# Recognizing the active site of a bacterial peroxiredoxin

A cysteine at the start of a helix marks this site on the target, a bacterial thioredoxin-dependent peroxiredoxin. Enzymes of this family use such a cysteine to reduce peroxides. The binder is a helical miniprotein of 89 residues.

Target sequence: MLPGVTSTSNGLPQAGEPAPKFTLPSTEGGDVSLDDFKGKQAVVLYFYPRDDTPGCTAEACSFRDLRAVFREHGAEILGVSTDSIRSHKKFQEKYGLTFPLLADTDHAVAEQYGVWQQRKFMGREFMGVARTTFVIGKDGKIKAVFPNVKVEGHADKVLEALRD

Starting binder: EEFTEEEIDALMEDPKEYKEIEDYMNYLLGMSDEEVSYEIGDYANISVTRVYLIFFRKYNAKHPSKKLERLIRVVERILADMEREERLQ

Computed backbone of the complex, before any changes:
Amino acid sequence: MLPGVTSTSNGLPQAGEPAPKFTLPSTEGGDVSLDDFKGKQAVVLYFYPRDDTPGCTAEACSFRDLRAVFREHGAEILGVSTDSIRSHKKFQEKYGLTFPLLADTDHAVAEQYGVWQQRKFMGREFMGVARTTFVIGKDGKIKAVFPNVKVEGHADKVLEALRD
Amino acid sequence: EEFTEEEIDALMEDPKEYKEIEDYMNYLLGMSDEEVSYEIGDYANISVTRVYLIFFRKYNAKHPSKKLERLIRVVERILADMEREERLQ
């Protein structure tokens, strides 16, 4: 059982550790690096399976709705999937998403964060992004890890972890 | 991408694979309709969803259950939504 508010040791970076560095293409234009936020903002870095699916849409909309509150607490929201920037922009336009989406099209950043995981279906194995959220403090260190996210109520739980 | 009829039949005959799918079915039975929609909608495609539906219907025929009948209806709605979205693209 992998509940959402505690760190785990199962291949994921843990609370207290430096967050793996990354630079990824952004819907904002150009690239976004984790270092852009160091000393300035906490980062809610959430990995999701793919654009424009029911749970991923519900998750993105809940973060969208709470973005102002996250910003009041000094945090920015970054969504990451392996979809292209073109797909991300369509997703943003369709649902009015206001925070940046980052394109990890070769899954390299998902691998660094331990969220590029084997899934099994009917005797076949394939790889995919596990729904996981990292709260990264202004110091660049992981403050909280939410593995195997259950979408209902998740954004509120992330906000609670940020407040302490 | 798509599972063939032979592949589905083979998986249904393999005790290990049957048990794994049965466990996943029971996992879904513990969820709300909305939670099932997220679990299948985010991770499965049309082909995979059809295979789940085939298994659940065959299982229900052997082991009738009102909970499984409800799950089947939820998965049917998910599949219809997926097919509709594909046509709109």

Each round makes one or more swaps in the binder and is compared with the running best. Structures and outcomes alike are computed, with no assay behind them.

## Around the cysteine and its flanks

The first round makes N45R in the loop after binder helix 3, where the asparagine has no steady target contact. It would seem that N45R leaves predicted affinity about where it was. The arginine reaches target F126, apparently to little effect, and N45 stays.

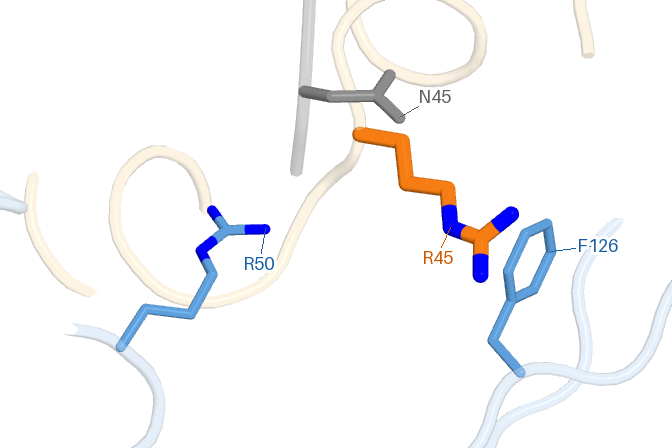
N45R beside target R50 and F126, with the old side chain gray, the new one orange and target residues blue. Each close-up shows one of several predicted models, with close polar atoms joined by dashes; the text counts only contacts that most of the models share.

Round 2 makes E34R/V48I. Binder E34, in helix 3, sits near the like charge of target E152, while V48, in helix 4, rests against target F121. The way I see it, E34R/V48I is a gain for predicted binding, and both swaps are kept. R34 forms a salt bridge with E152, and I48 still meets F121. Relief of charge repulsion is a plausible reason, but the round does not separate the swaps.

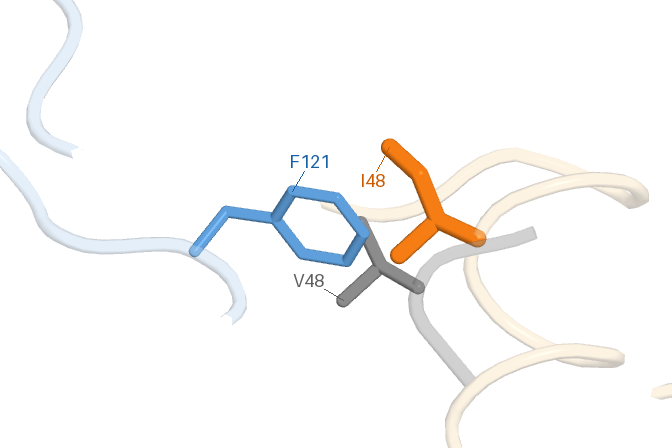
V48I with target F121.

Round 3 makes D42E in helix 3. The aspartate hydrogen-bonds to target T53 and the backbone of G55 and C56, and pairs with target R131. With D42E on the binder, predicted binding is far down against the running best. The variant cannot be placed reliably on the target, so its contacts are unknown. Since the charge is unchanged, the extra methylene probably pushes the carboxylate out of a closely fitted network. D42 stays.

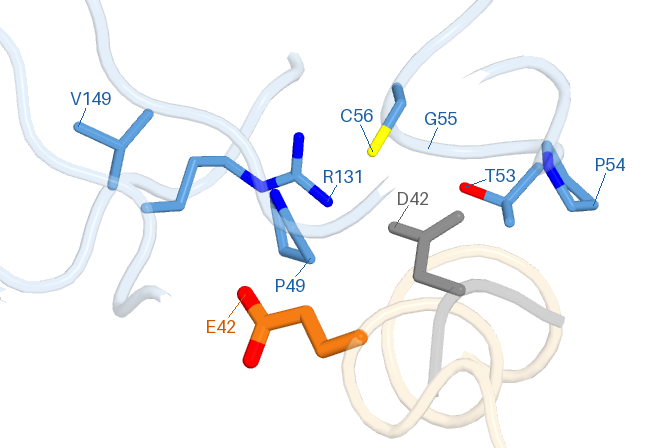
D42E among target P49, T53, P54, G55, C56 and R131.

Round 4 tries R34K, replacing the arginine paired with target E152. The modelled complex bearing R34K is likely no tighter or looser than the running best. The lysine only grazes E152, while binder Y38 gains a hydrogen bond to it. Avoiding a negative charge here may matter more than making a particular salt bridge. R34 is retained.

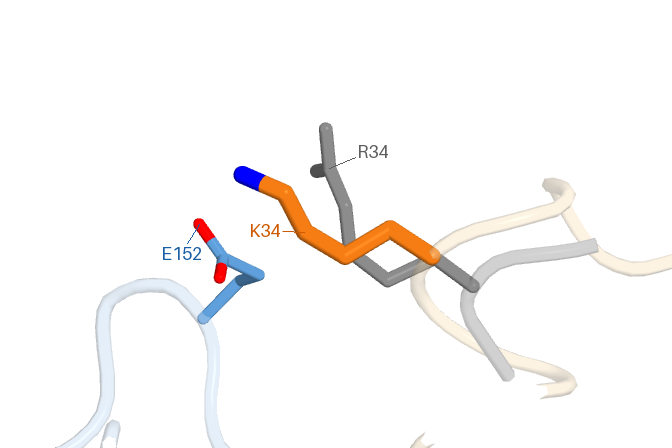
R34K with target E152.

## The target hairpin at F121 and M122

Round 5 makes I21N in helix 2, where the isoleucine lies against target M122, in the turn between two strands. It would seem that I21N leaves predicted affinity higher, and it is carried forward. The asparagine still touches M122, and the backbone of binder E2 gains a hydrogen bond to target R124. A smaller, polar residue may sit more comfortably beside the turn.

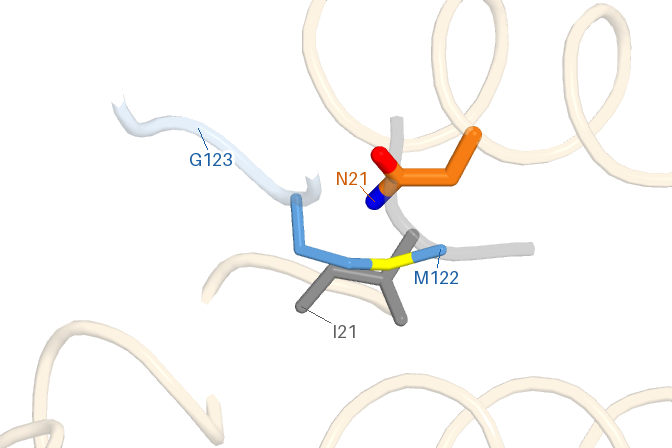
I21N with target M122 and G123.

Round 6 makes F55R in helix 4, replacing a ring that also contacts target M122. As I read it, F55R is a large loss for predicted binding. The arginine still reaches M122, but binder N21 loses touch with it, binder E20 no longer lies against target K120, and a bond from the binder's E1 backbone to target R124 disappears. A charge probably disrupts the nonpolar surroundings of the methionine. F55 stays.

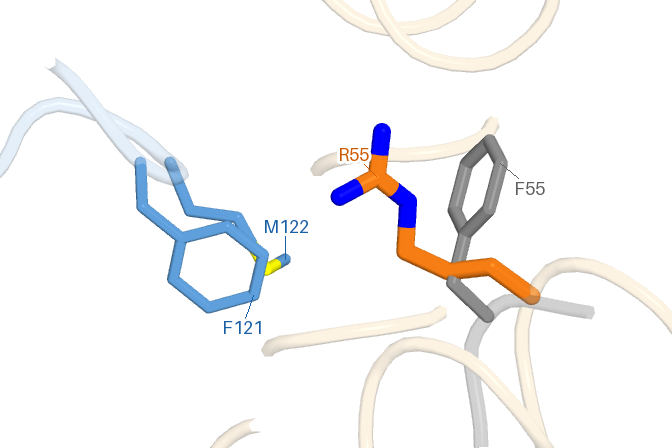
F55R with target F121 and M122.

Round 7 tries N21L, exchanging the asparagine beside target M122 for a hydrophobic residue. With N21L on the binder, computed binding is down against the running best. Leucine makes no lasting target contact, and binder E20 loses its salt bridge to target K120. Both isoleucine and leucine trail asparagine, suggesting that branched hydrocarbons fit this spot poorly. N21 remains.

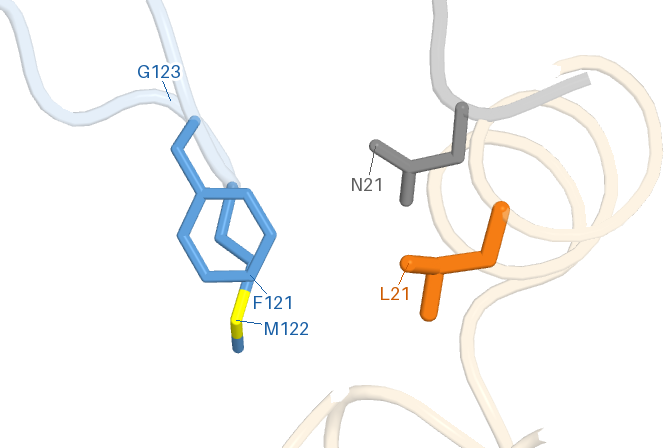
N21L with target F121, M122 and G123.

Round 8 makes F3Y in the binder's N-terminal loop, where the ring leans on target M122 and R124. The modelled complex bearing F3Y is likely tighter than with the running best, and the swap is kept. Tyrosine preserves both contacts and adds hydrogen bonds to the backbone of target F121 and M122. Its hydroxyl probably satisfies polar groups that the turn leaves exposed.

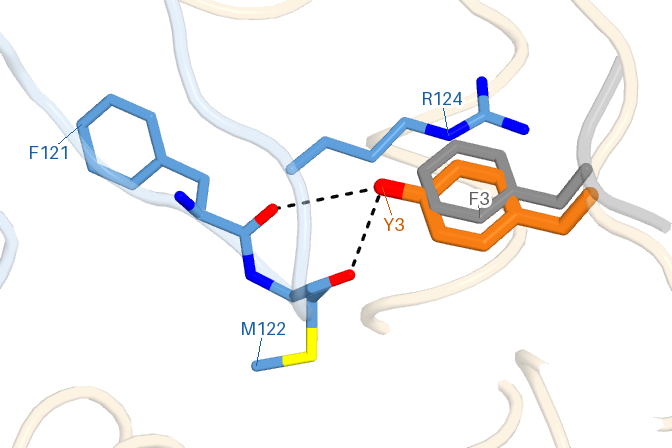
F3Y with target F121, M122 and R124.

Round 9 makes A44M in the loop after helix 3, where the alanine's backbone hydrogen-bonds to target R50. It would seem that A44M raises predicted affinity, so it joins the running best. Methionine trades that bond for contact with target F121. Binder I48 also settles against F121, and binder Y52 bonds to the backbone of target M122. Fuller burial of the target's ring is the likely benefit.

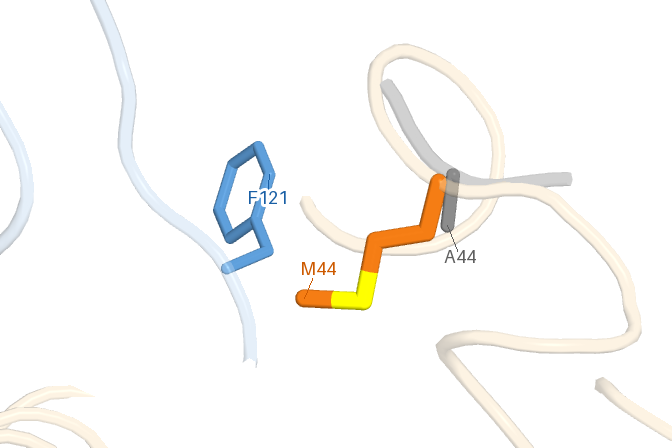
A44M with target F121.

## The charged rim and the hairpin tip

Round 10 makes M31D/V51A. Binder M31, in the loop before helix 3, has no regular target partner, while V51, in helix 4, touches target M122. The way I see it, M31D/V51A is a gain for computed binding, and both swaps go forward. D31 forms a salt bridge with target K150, and binder Y27 and S32 gain hydrogen bonds to target K150 and E152, respectively. A51 still touches M122. The polar network, extra room for the methionine, or both could be responsible.

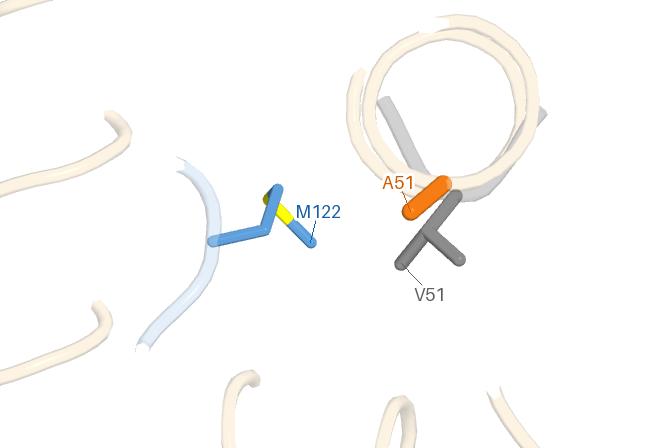
V51A with target M122.

Round 11 tries F55Y on the helix 4 ring that meets target M122. With F55Y on the binder, predicted binding is essentially flat against the running best. Tyrosine keeps the contact, although binder N21 loses its own with M122. Set beside the arginine result, this suggests that either uncharged ring serves. F55 is retained.

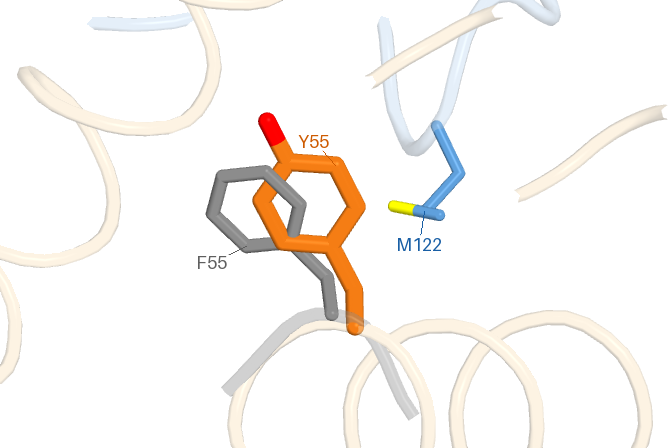
F55Y with target M122.

Round 12 makes Y3W/D31R. Binder Y3 bonds to the backbone of target F121 and M122, and binder D31 pairs with target K150. The modelled complex bearing Y3W/D31R is likely about as tight as the running best, so neither swap is adopted. Tryptophan keeps the M122 bond and reaches target F126, whereas R31 finds no steady partner and the bonds from binder Y27 and S32 vanish. A gain may offset a loss, or both swaps may matter little.

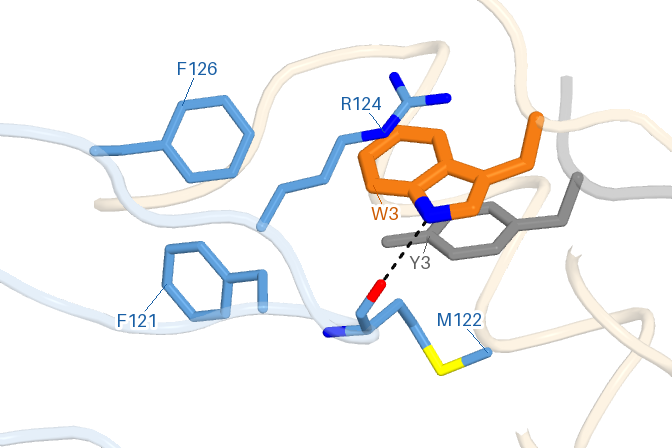
Y3W with target F121, M122, R124 and F126.

Round 13 makes A51R/Y52G in helix 4. Both original residues touch target M122, and Y52 also bonds to its backbone and covers target F121. It would seem that A51R/Y52G leaves predicted affinity far lower, and the pair is dropped. No dependable bound arrangement emerges. Arginine may crowd the hairpin, while glycine removes a ring and may loosen the helix, but neither can be blamed alone.

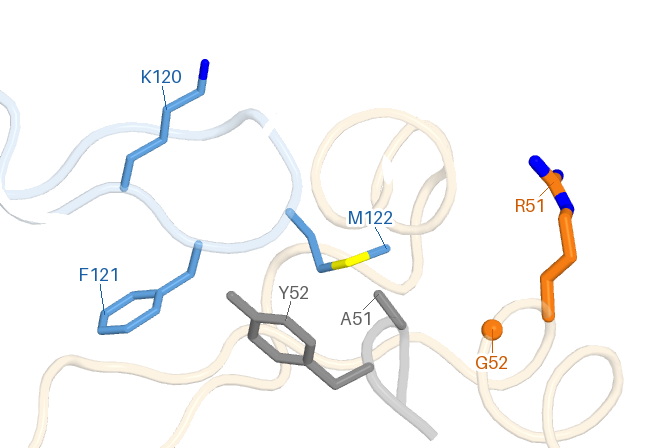
A51R/Y52G laid onto the earlier design's pose, with target K120, F121 and M122.

## The cysteine pocket

Round 14 tries G41Y in helix 3, where the glycine's backbone hydrogen-bonds to target R50. As I read it, G41Y is a non-event for predicted binding. Tyrosine keeps that bond and lies against target P54, but binder E39 loses its salt bridge to target R119, and binder S32 its bond to target E152. There seems to be room for a ring without net benefit. G41 stays.

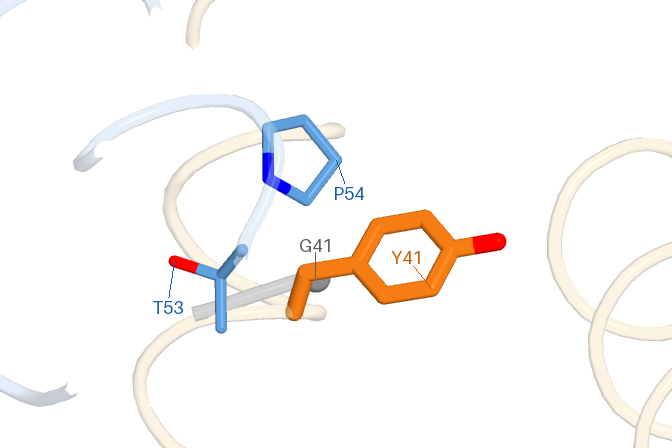
G41Y with target T53 and P54.

Round 15 makes D42F, replacing the carboxylate held by target T53, G55, C56 and R131. With D42F on the binder, predicted binding is far down against the running best, and D42 remains. The ring touches target P49, C56 and R131 but makes none of the aspartate's polar bonds. Together with D42E, this suggests that the pocket needs both a negative charge and a short reach.

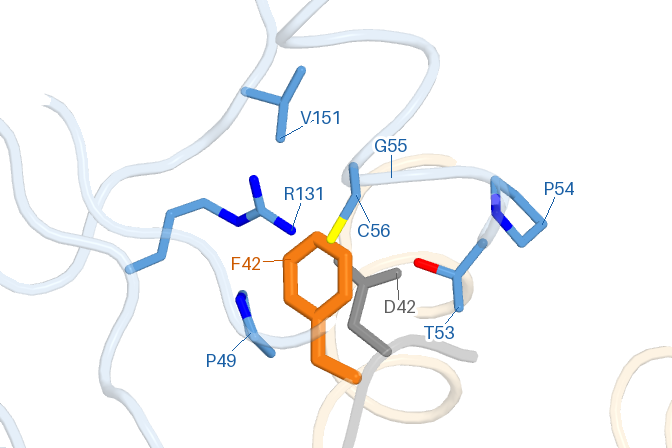
D42F among target P49, T53, P54, G55, C56 and R131.

## The interface as a whole

The overall best design carries F3Y/I21N/M31D/E34R/A44M/V48I/V51A and is predicted to bind far better than the start.

Its sequence: EEYTEEEIDALMEDPKEYKENEDYMNYLLGDSDREVSYEIGDYMNISITRAYLIFFRKYNAKHPSKKLERLIRVVERILADMEREERLQ

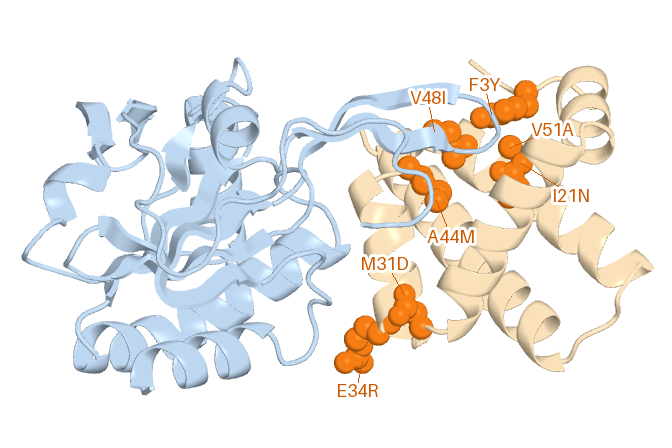
The whole final complex, with the target pale blue, the binder pale orange and side chains that differ from the start as orange spheres.

The predictions favor an aspartate at binder position 42, bonded into the pocket formed by target T53, G55, C56 and R131. Binder Y38 and Y43 flank it, though neither is varied here.

Around target F121 and M122, they favor a largely nonpolar enclosure, with methionine at binder position 44 and an aromatic ring at 55. Binder I48, A51 and Y52 complete it, but are tested only in paired swaps. At its edge, tyrosine at 3 supplies hydrogen bonds to the target backbone, and asparagine suits 21. By target K150 and E152, complementary charges at binder positions 31 and 34 appear useful, on less direct evidence.

The predictions argue against a longer or aromatic residue at 42, arginine at 55, branched hydrocarbons at 21, and a bulky charge at 51 combined with loss of the ring at 52.